User: The starting design is a 76-residue minibinder against baseplate assembly protein W from Gammaproteobacteria.

Target: MKTGTNRDTGAAIGGIPYLRQRLYDVINTPLGSLVGRRDFGSRFYELVDRNVDARFHMEAYIRLSDAINNPANGLEDFRLSEMVVEREGPAHFSITIIGSTAEGETVEMDGIIYG

Starting binder: SLARDLIIFYLKYAAKRMLNGESAEDLLKELEKMRQEFKEDADSEEDKERIDKIFEVLRIGIIKLKIYGPEIFFLN

Structure prediction before any mutation:
């Protein structure tokens, strides 16, 4: 079980809340943008100017899957099954991520905001 | 593999759309348009061939969802 620091409060965080925080950070960090950790993040930013159509959903799945499988992102405790992306505004997406933990628990994490 | 996982993801997405009333015929038209768009953007003939293989599996999968019912994805 991975643990860390809650970004908003500074308190300890673990389990599914910490997995949710890590997914949020990876999705919202452009790959190559962090000095000292250029291999951390995702290519999700490439979707911002696109229409939300069938290709968009396929392209979003590919980018999320690549990010989860990138060892630099530290998400090896999670396996992706499904995702749903909805546009919430000009530069905002609401993402629901469904998958399983290393312990075999199925989890649904809705309300992960890009933007 | 990514190809297998992508196929499973997309067929589940298609099945949900069929359960919500979209026709298999419309989904197949959309899929063919996507196949051509991906091939147009591809860098090599090998990539175009890989795209064709993936999209052929997707096409067959949508036809099976029409024949057997899209709910078969959710019976487990």
């Amino acid at each position: 079980m991975k643990t860390g620091t809650n970004r908003d409060t500074g308190a300890a965080i673990g389990g599914i809340p910490y997995l949710r925080q890590r997914l949020y950070d990876v999705i919202n960090t452009p790959l190559g943008s962090l000095v000292g950790r250029r291999d951390f993040g995702s290519r999700f930013y490439e979707l911002v100017d696109r229409n939300v159509d069938a290709r968009f959903h396929m392209e979003a799945y590919i980018r999320l899957s690549d990010a989860i499988n990138n060892p630099a992102n530290g998400l090896e405790d999670f396996r992706l099954s499904e995702m749903v992306v909805e546009r919430e505004g000009p530069a905002h997406f609401s993402i629901t991520i469904i998958g399983s933990t290393a312990e075999g628990e199925t989890v649904e994490m809705d309300g992960i905001i890009y933007g | 593999s990514l190809a297998r996982d992508l196929i499973i993801f997309y067929l589940k997405y298609a099945a949900k759309r069929m359960l919500n009333g979209e026709s298999a015929e419309d989904l197949l038209k959309e899929l063919e348009k996507m196949r051509q768009e991906f091939k147009e953007d591809a860098d090599s003939e090998e990539d175009k061939e890989r795209i064709d293989k993936i999209f052929e599996v997707l096409r067959i999968g949508i036809i099976k969802l029409k024949i057997y019912g899209p709910e078969i994805f959710f019976l487990n």

How does it sit?

Advisor: Binder L6, Y10, M34, F38 and F55 surround target M58, on a helix. Binder F9 lies against target H57, Y61 and M83. Salt bridges join binder E37 and D41 to target R55, and binder K16 to target E82. All structures and outcomes here are computed predictions, not measurements.

User: In helix 1, L6 touches target M58 and I62, and Y10 touches that same methionine. What does L6Y+Y10G do?

Advisor: By the model, this mutant is far less likely to bind than the parent sequence, the best design so far. It has no reliable placement. Glycine may strip away packing and loosen the helix, while tyrosine may crowd the site.

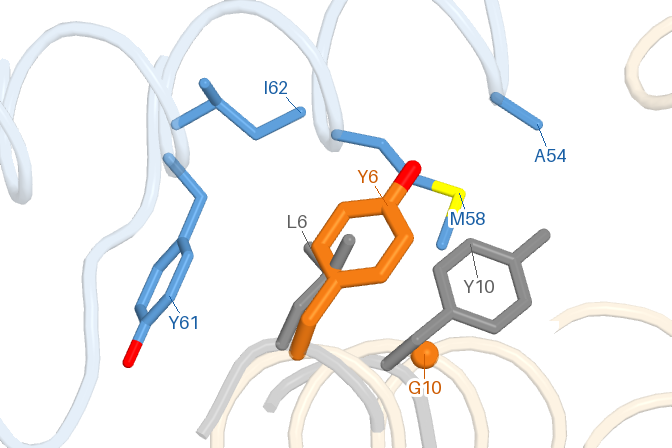
L6Y+Y10G near target M58 and I62, with old side chains gray, new ones orange and target residues blue. The close-ups each come from a single predicted structure, whose polar contacts are dashed; a bond that most other predictions lack is treated as absent in the text.

User: What about R17S+D41Y? R17 grazes target A54, and D41, in helix 2, pairs with target R55.

Advisor: Predicted binding becomes far less likely, and no dependable arrangement emerges. Losing the salt bridge may matter, though neither mutation is isolated.

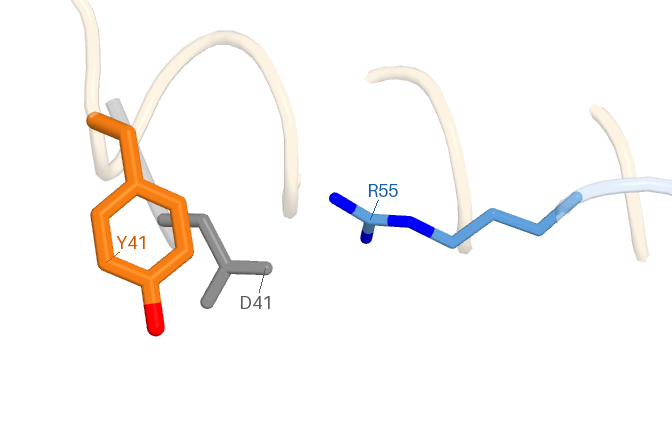
D41Y beside target R55.

User: And F9A+E37Q, changing the ring against target H57, Y61 and M83 and another partner of target R55?

Advisor: The model rates it less likely to bind. A9 reaches only target Y61, and Q37 hardly meets target R55. Both lost packing and lost charge probably contribute.

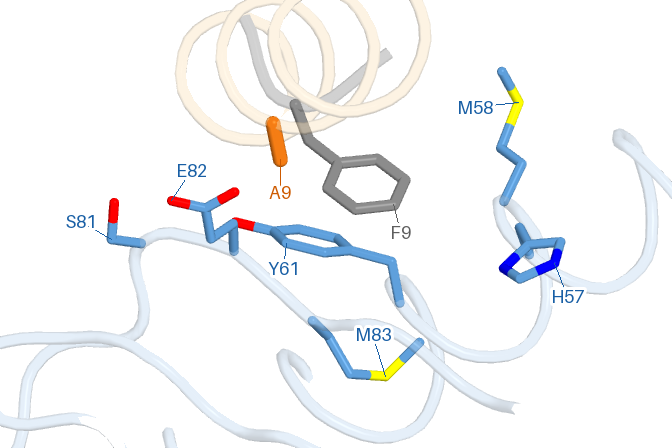
F9A near target H57, Y61 and M83.

User: Y13, in helix 1, rests on target A54 and H57. How does L6I+Y13S fare?

Advisor: It is less likely to bind, by the model. I6 adds target Y61, but S13 has no stable contact and binder F55 leaves target M58. The added contact apparently cannot offset those losses.

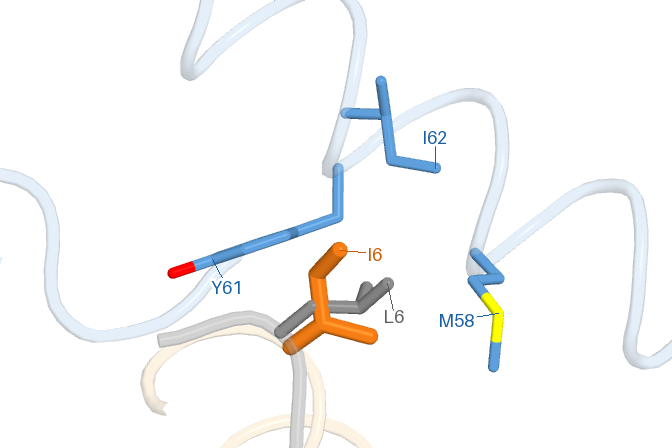
L6I near target M58, Y61 and I62.

User: What if L6M+F9Y replaces the leucine on target I62 and the ring on target H57?

Advisor: Binding is predicted to be less likely. M6 trades target I62 for Y61. Y9 hydrogen-bonds to the target M83 backbone but leaves H57, suggesting that the original shapes fit better.

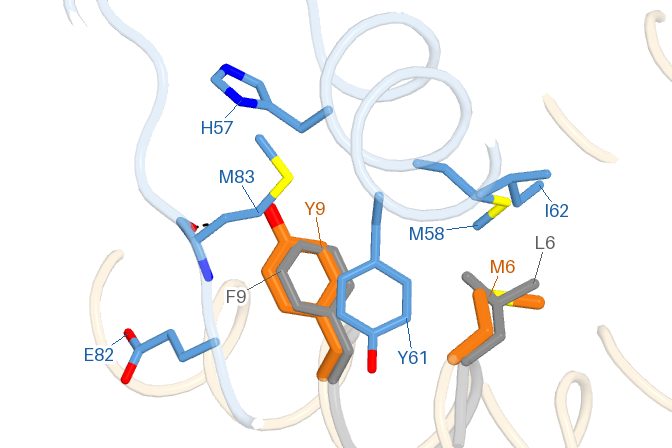
L6M+F9Y near target H57, Y61, I62 and M83.

User: M34, in helix 2, touches target A54, R55 and M58, while E49, in helix 3, has no lasting contact. What about M34I+E49K?

Advisor: The model finds it about as likely to bind. I34 keeps the same partners, K49 stays off the target, and binder D5 picks up target Y61. Position 34 seems not to need methionine.

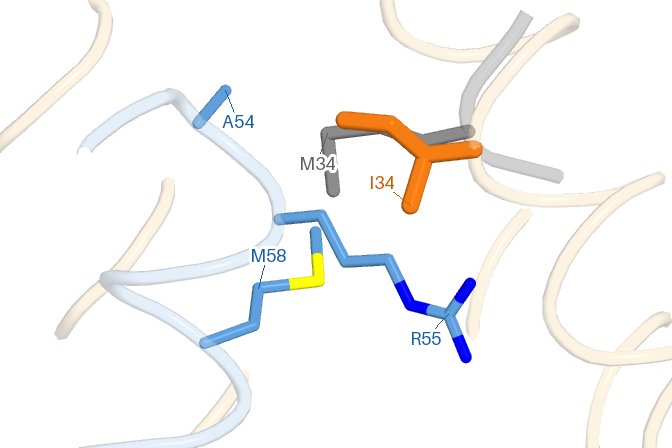
M34I near target A54, R55 and M58.

User: And L6Y alone, where leucine meets target M58 and I62?

Advisor: This mutant is less likely to bind, by the model. Y6 retains only target I62, and binder F55 also loses target M58. The larger ring probably disrupts packing around that methionine.

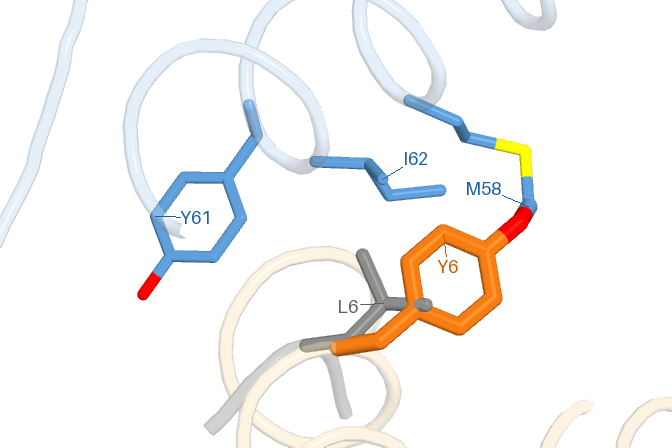
L6Y near target M58, Y61 and I62.

User: Binder L58, in helix 3, only brushes target M58. What does L6N+L58V do?

Advisor: Modelled binding is far less likely, with no trustworthy pose. Polar asparagine probably suits the greasy patch poorly, and the shorter valine may compound that.

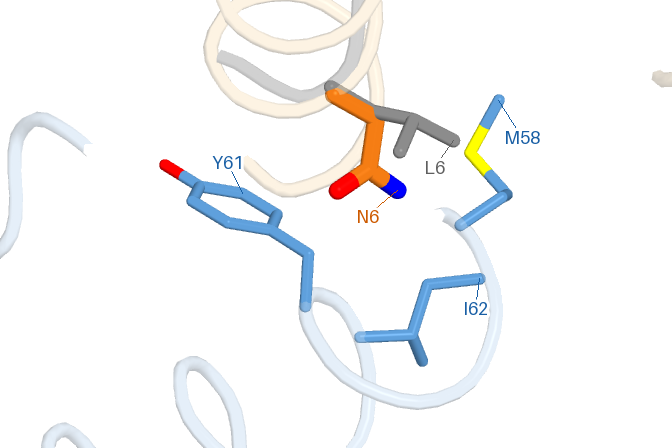
L6N near target M58, Y61 and I62.

User: F38, in helix 2, covers target R55, M58 and E59. How about Y13S+F38E?

Advisor: The model makes it far less likely to bind and cannot place it reliably. Both mutations remove aromatic surface, and glutamate may repel target E59.

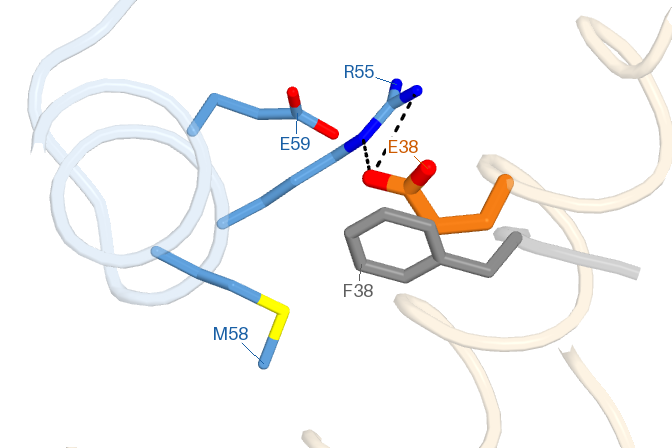
F38E near target R55, M58 and E59.

User: In helix 3, F55 leans on target M58 and L58 skims it. What about F55S+L58F?

Advisor: It comes out less likely to bind in the prediction. Binder F58 reaches the methionine, but S55 loses it, so the relocated ring seems an inadequate substitute.

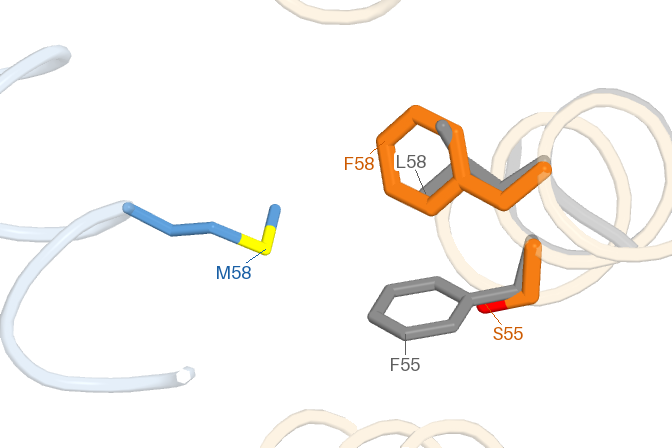
F55S+L58F around target M58.

User: And M34A+L58M, changing the methionine on target A54, R55 and M58 along with that skimming leucine?

Advisor: This mutant is more likely to bind, by the model, and becomes the parent sequence. A34 touches only target R55, binder M58 settles against target M58, and binder K33 gains a salt bridge with target D53. A smaller residue 34 may let its neighbors fit better, but either mutation could be responsible.

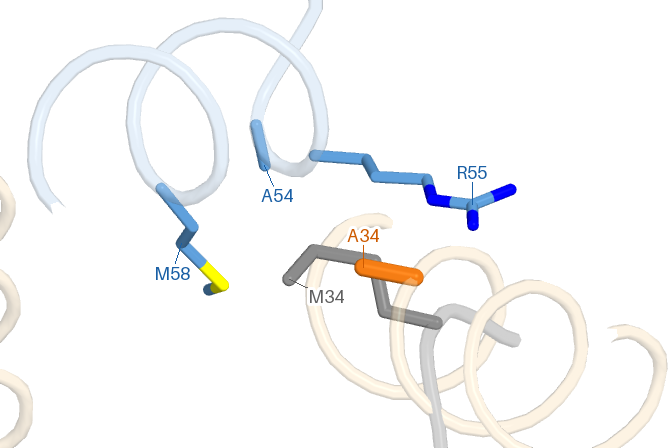
M34A near target A54, R55 and M58.

User: With F9 on target H57, Y61 and M83, and A34 on target R55, what does F9L+A34Y do?

Advisor: Predicted binding is less likely. Y34 adds target A54, but L9 misses target M83, and binder K12 and K16 lose target E82. Leucine may be too small to hold the target's strand.

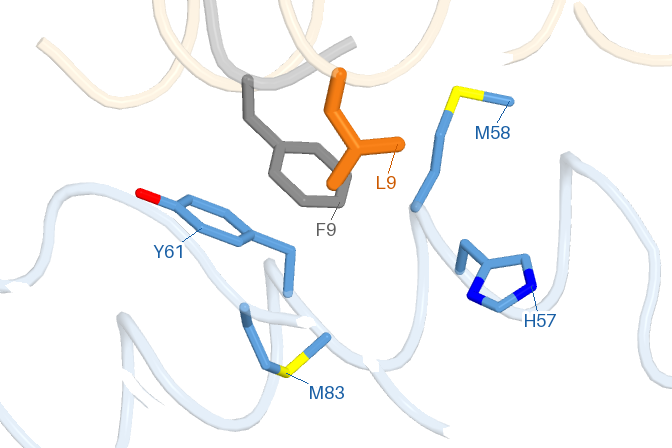
F9L near target H57, Y61 and M83.

User: What about F9R+F55M, replacing the rings on target Y61 and M58?

Advisor: By the model, it is far less likely to bind. M55 keeps its contact and R9 hydrogen-bonds to the target backbone at H57 and M83, but binder K16 loses its salt bridge. Burying arginine's charge may cost more than those bonds return.

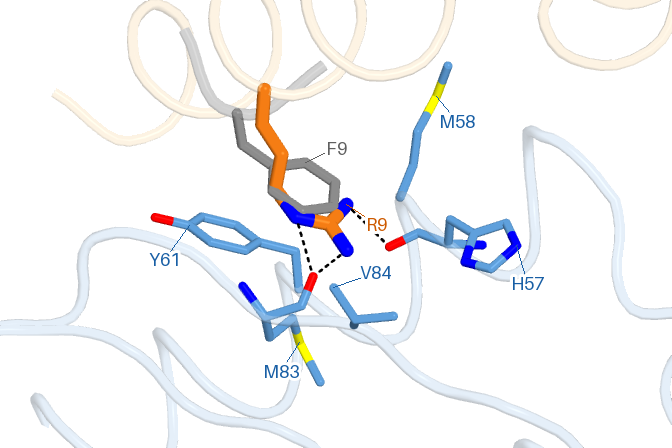
F9R near target H57, Y61 and M83.

User: S1, at the binder's tip, has no regular partner, while L6 now touches target M58, Y61 and I62. And S1D+L6F?

Advisor: The model judges binding less likely. F6 keeps those partners and D1 stays free, but binder M58 leaves target M58 and binder K33 loses target D53. The bulkier ring may displace its neighbors.

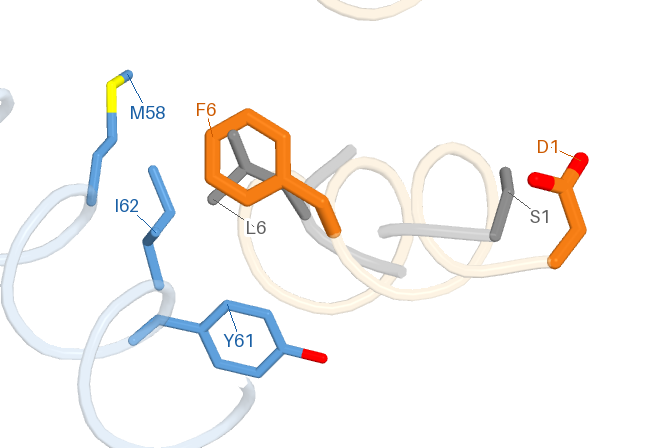
S1D+L6F, with target M58, Y61 and I62.

User: K16, in helix 1, pairs with target E82, and F73, in helix 4, makes no persistent contact. How does K16R+F73I fare?

Advisor: It is far more likely to bind, by the model, and becomes the parent sequence. R16 keeps the salt bridge, and I73 stays off the target. Binder F9 gains target E82, Y13 gains target A54, and K12 swaps its bridge to target E82 for a hydrogen bond to target S81. Arginine's broad charged group may hold the glutamate better, or I73 may adjust the fold.

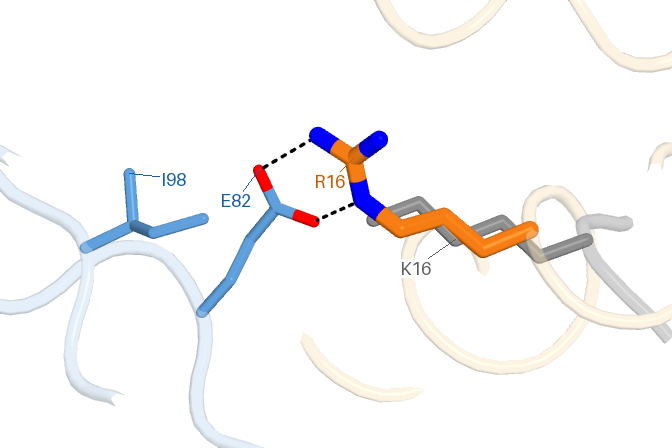
K16R near target E82 and I98.

User: What about D5L+F38Q? D5, in helix 1, grazes target Y61, and F38 covers target R55, M58 and E59.

Advisor: Binding becomes less likely in the model. L5 remains peripheral, and Q38 offers only a hydrogen bond to target R55, probably a poor exchange for the ring's packing.

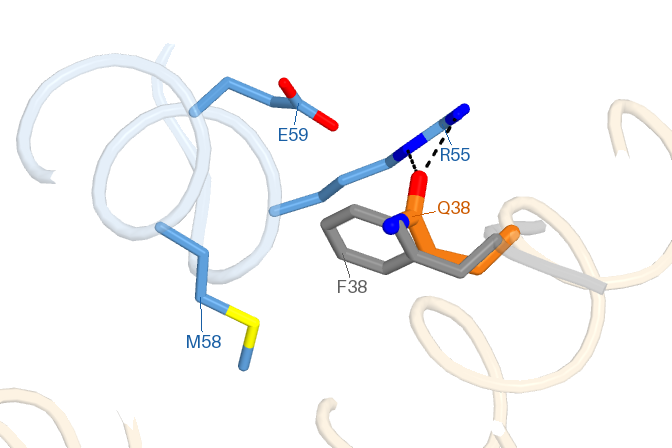
F38Q near target R55, M58 and E59.

User: F9 now spans target H57, Y61, E82 and M83, while F74, in helix 4, brushes target E82. And F9M+F74Y?

Advisor: This mutant is predicted to be far less likely to bind. M9 keeps only target Y61, and Y74 remains marginal. A flexible chain apparently cannot fill the flat ring's place.

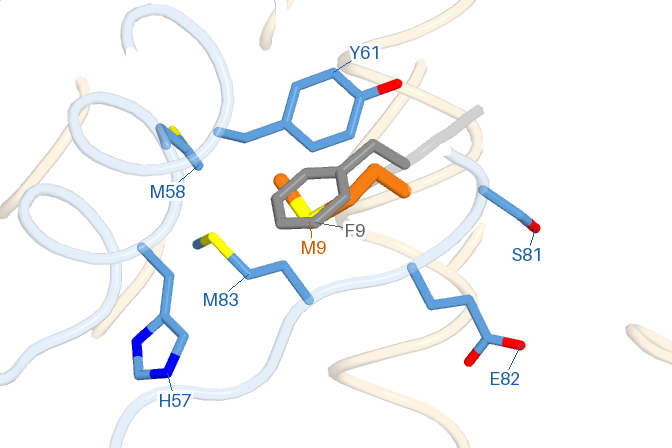
F9M near target H57, Y61, E82 and M83.

User: What does A34D do, where alanine touches target R55?

Advisor: The model finds it far less likely to bind. D34 meets target R55 and M58, and binder E37 gains a bridge to target R55, but binder F9 and K12 lose target E82. Pressing a carboxylate against methionine, away from water, is probably costly.

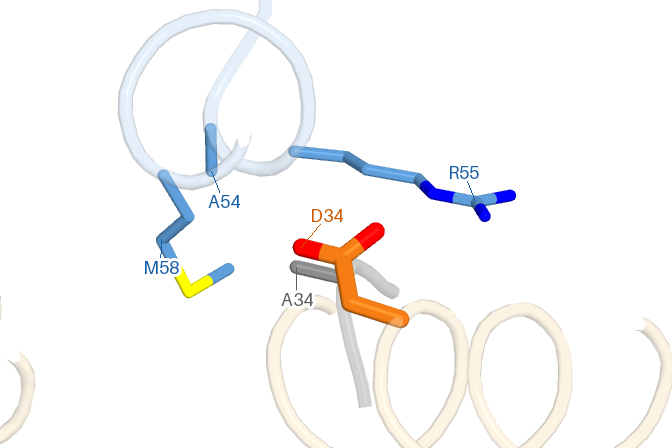
A34D near target A54, R55 and M58.

User: And N20K, at a helix 1 position without sustained target contact?

Advisor: It is more likely to bind, by the model, and is carried forward. K20 also stays off the target, while binder Y13 gains a hydrogen bond to target H57. The contacts do not explain how lysine helps.

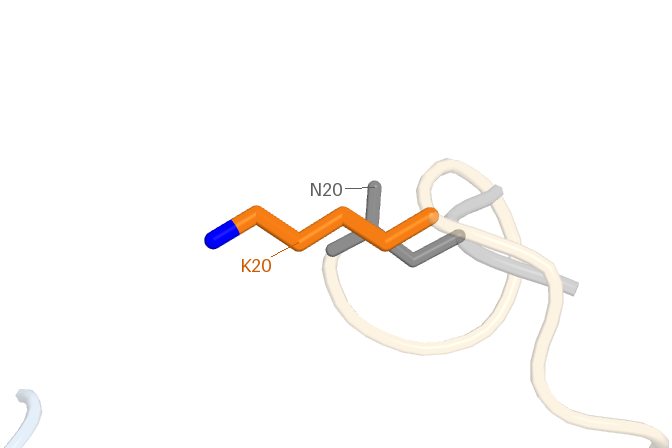
N20K, with no target residue close enough to draw.

User: Which design ranks highest, and what does this target want?

Advisor: The top variant carries K16R+N20K+M34A+L58M+F73I and is far more likely to bind than the start, by the model.

Its sequence: SLARDLIIFYLKYAARRMLKGESAEDLLKELEKARQEFKEDADSEEDKERIDKIFEVMRIGIIKLKIYGPEIIFLN

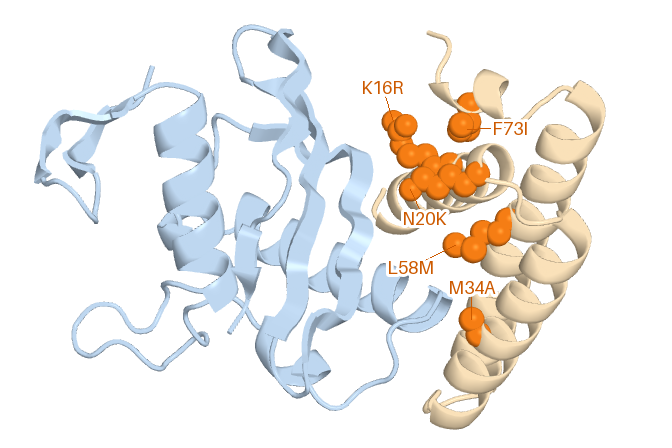
The final complex, with the target pale blue, the binder pale orange and changed side chains as orange spheres.

The predictions favor a hydrophobic collar around target M58, formed by binder L6, Y10, F38, F55 and M58, with binder F9 spanning the target's helix and strand. Around that core, they favor binder R16 paired with target E82, D41 paired with target R55, and Y13 against target A54 and H57. Binder position 34 appears to suit a nonpolar residue such as alanine. K20 is favored without direct contact, while the support for binder A34 with M58, and R16 with I73, applies only to the pairs.

They disfavor aspartate at binder position 34 and tyrosine at 6. Paired mutations also argue against other replacements for L6 and against removing the rings at 9, 10, 13, 38 or 55, even in exchange for a hydrogen bond.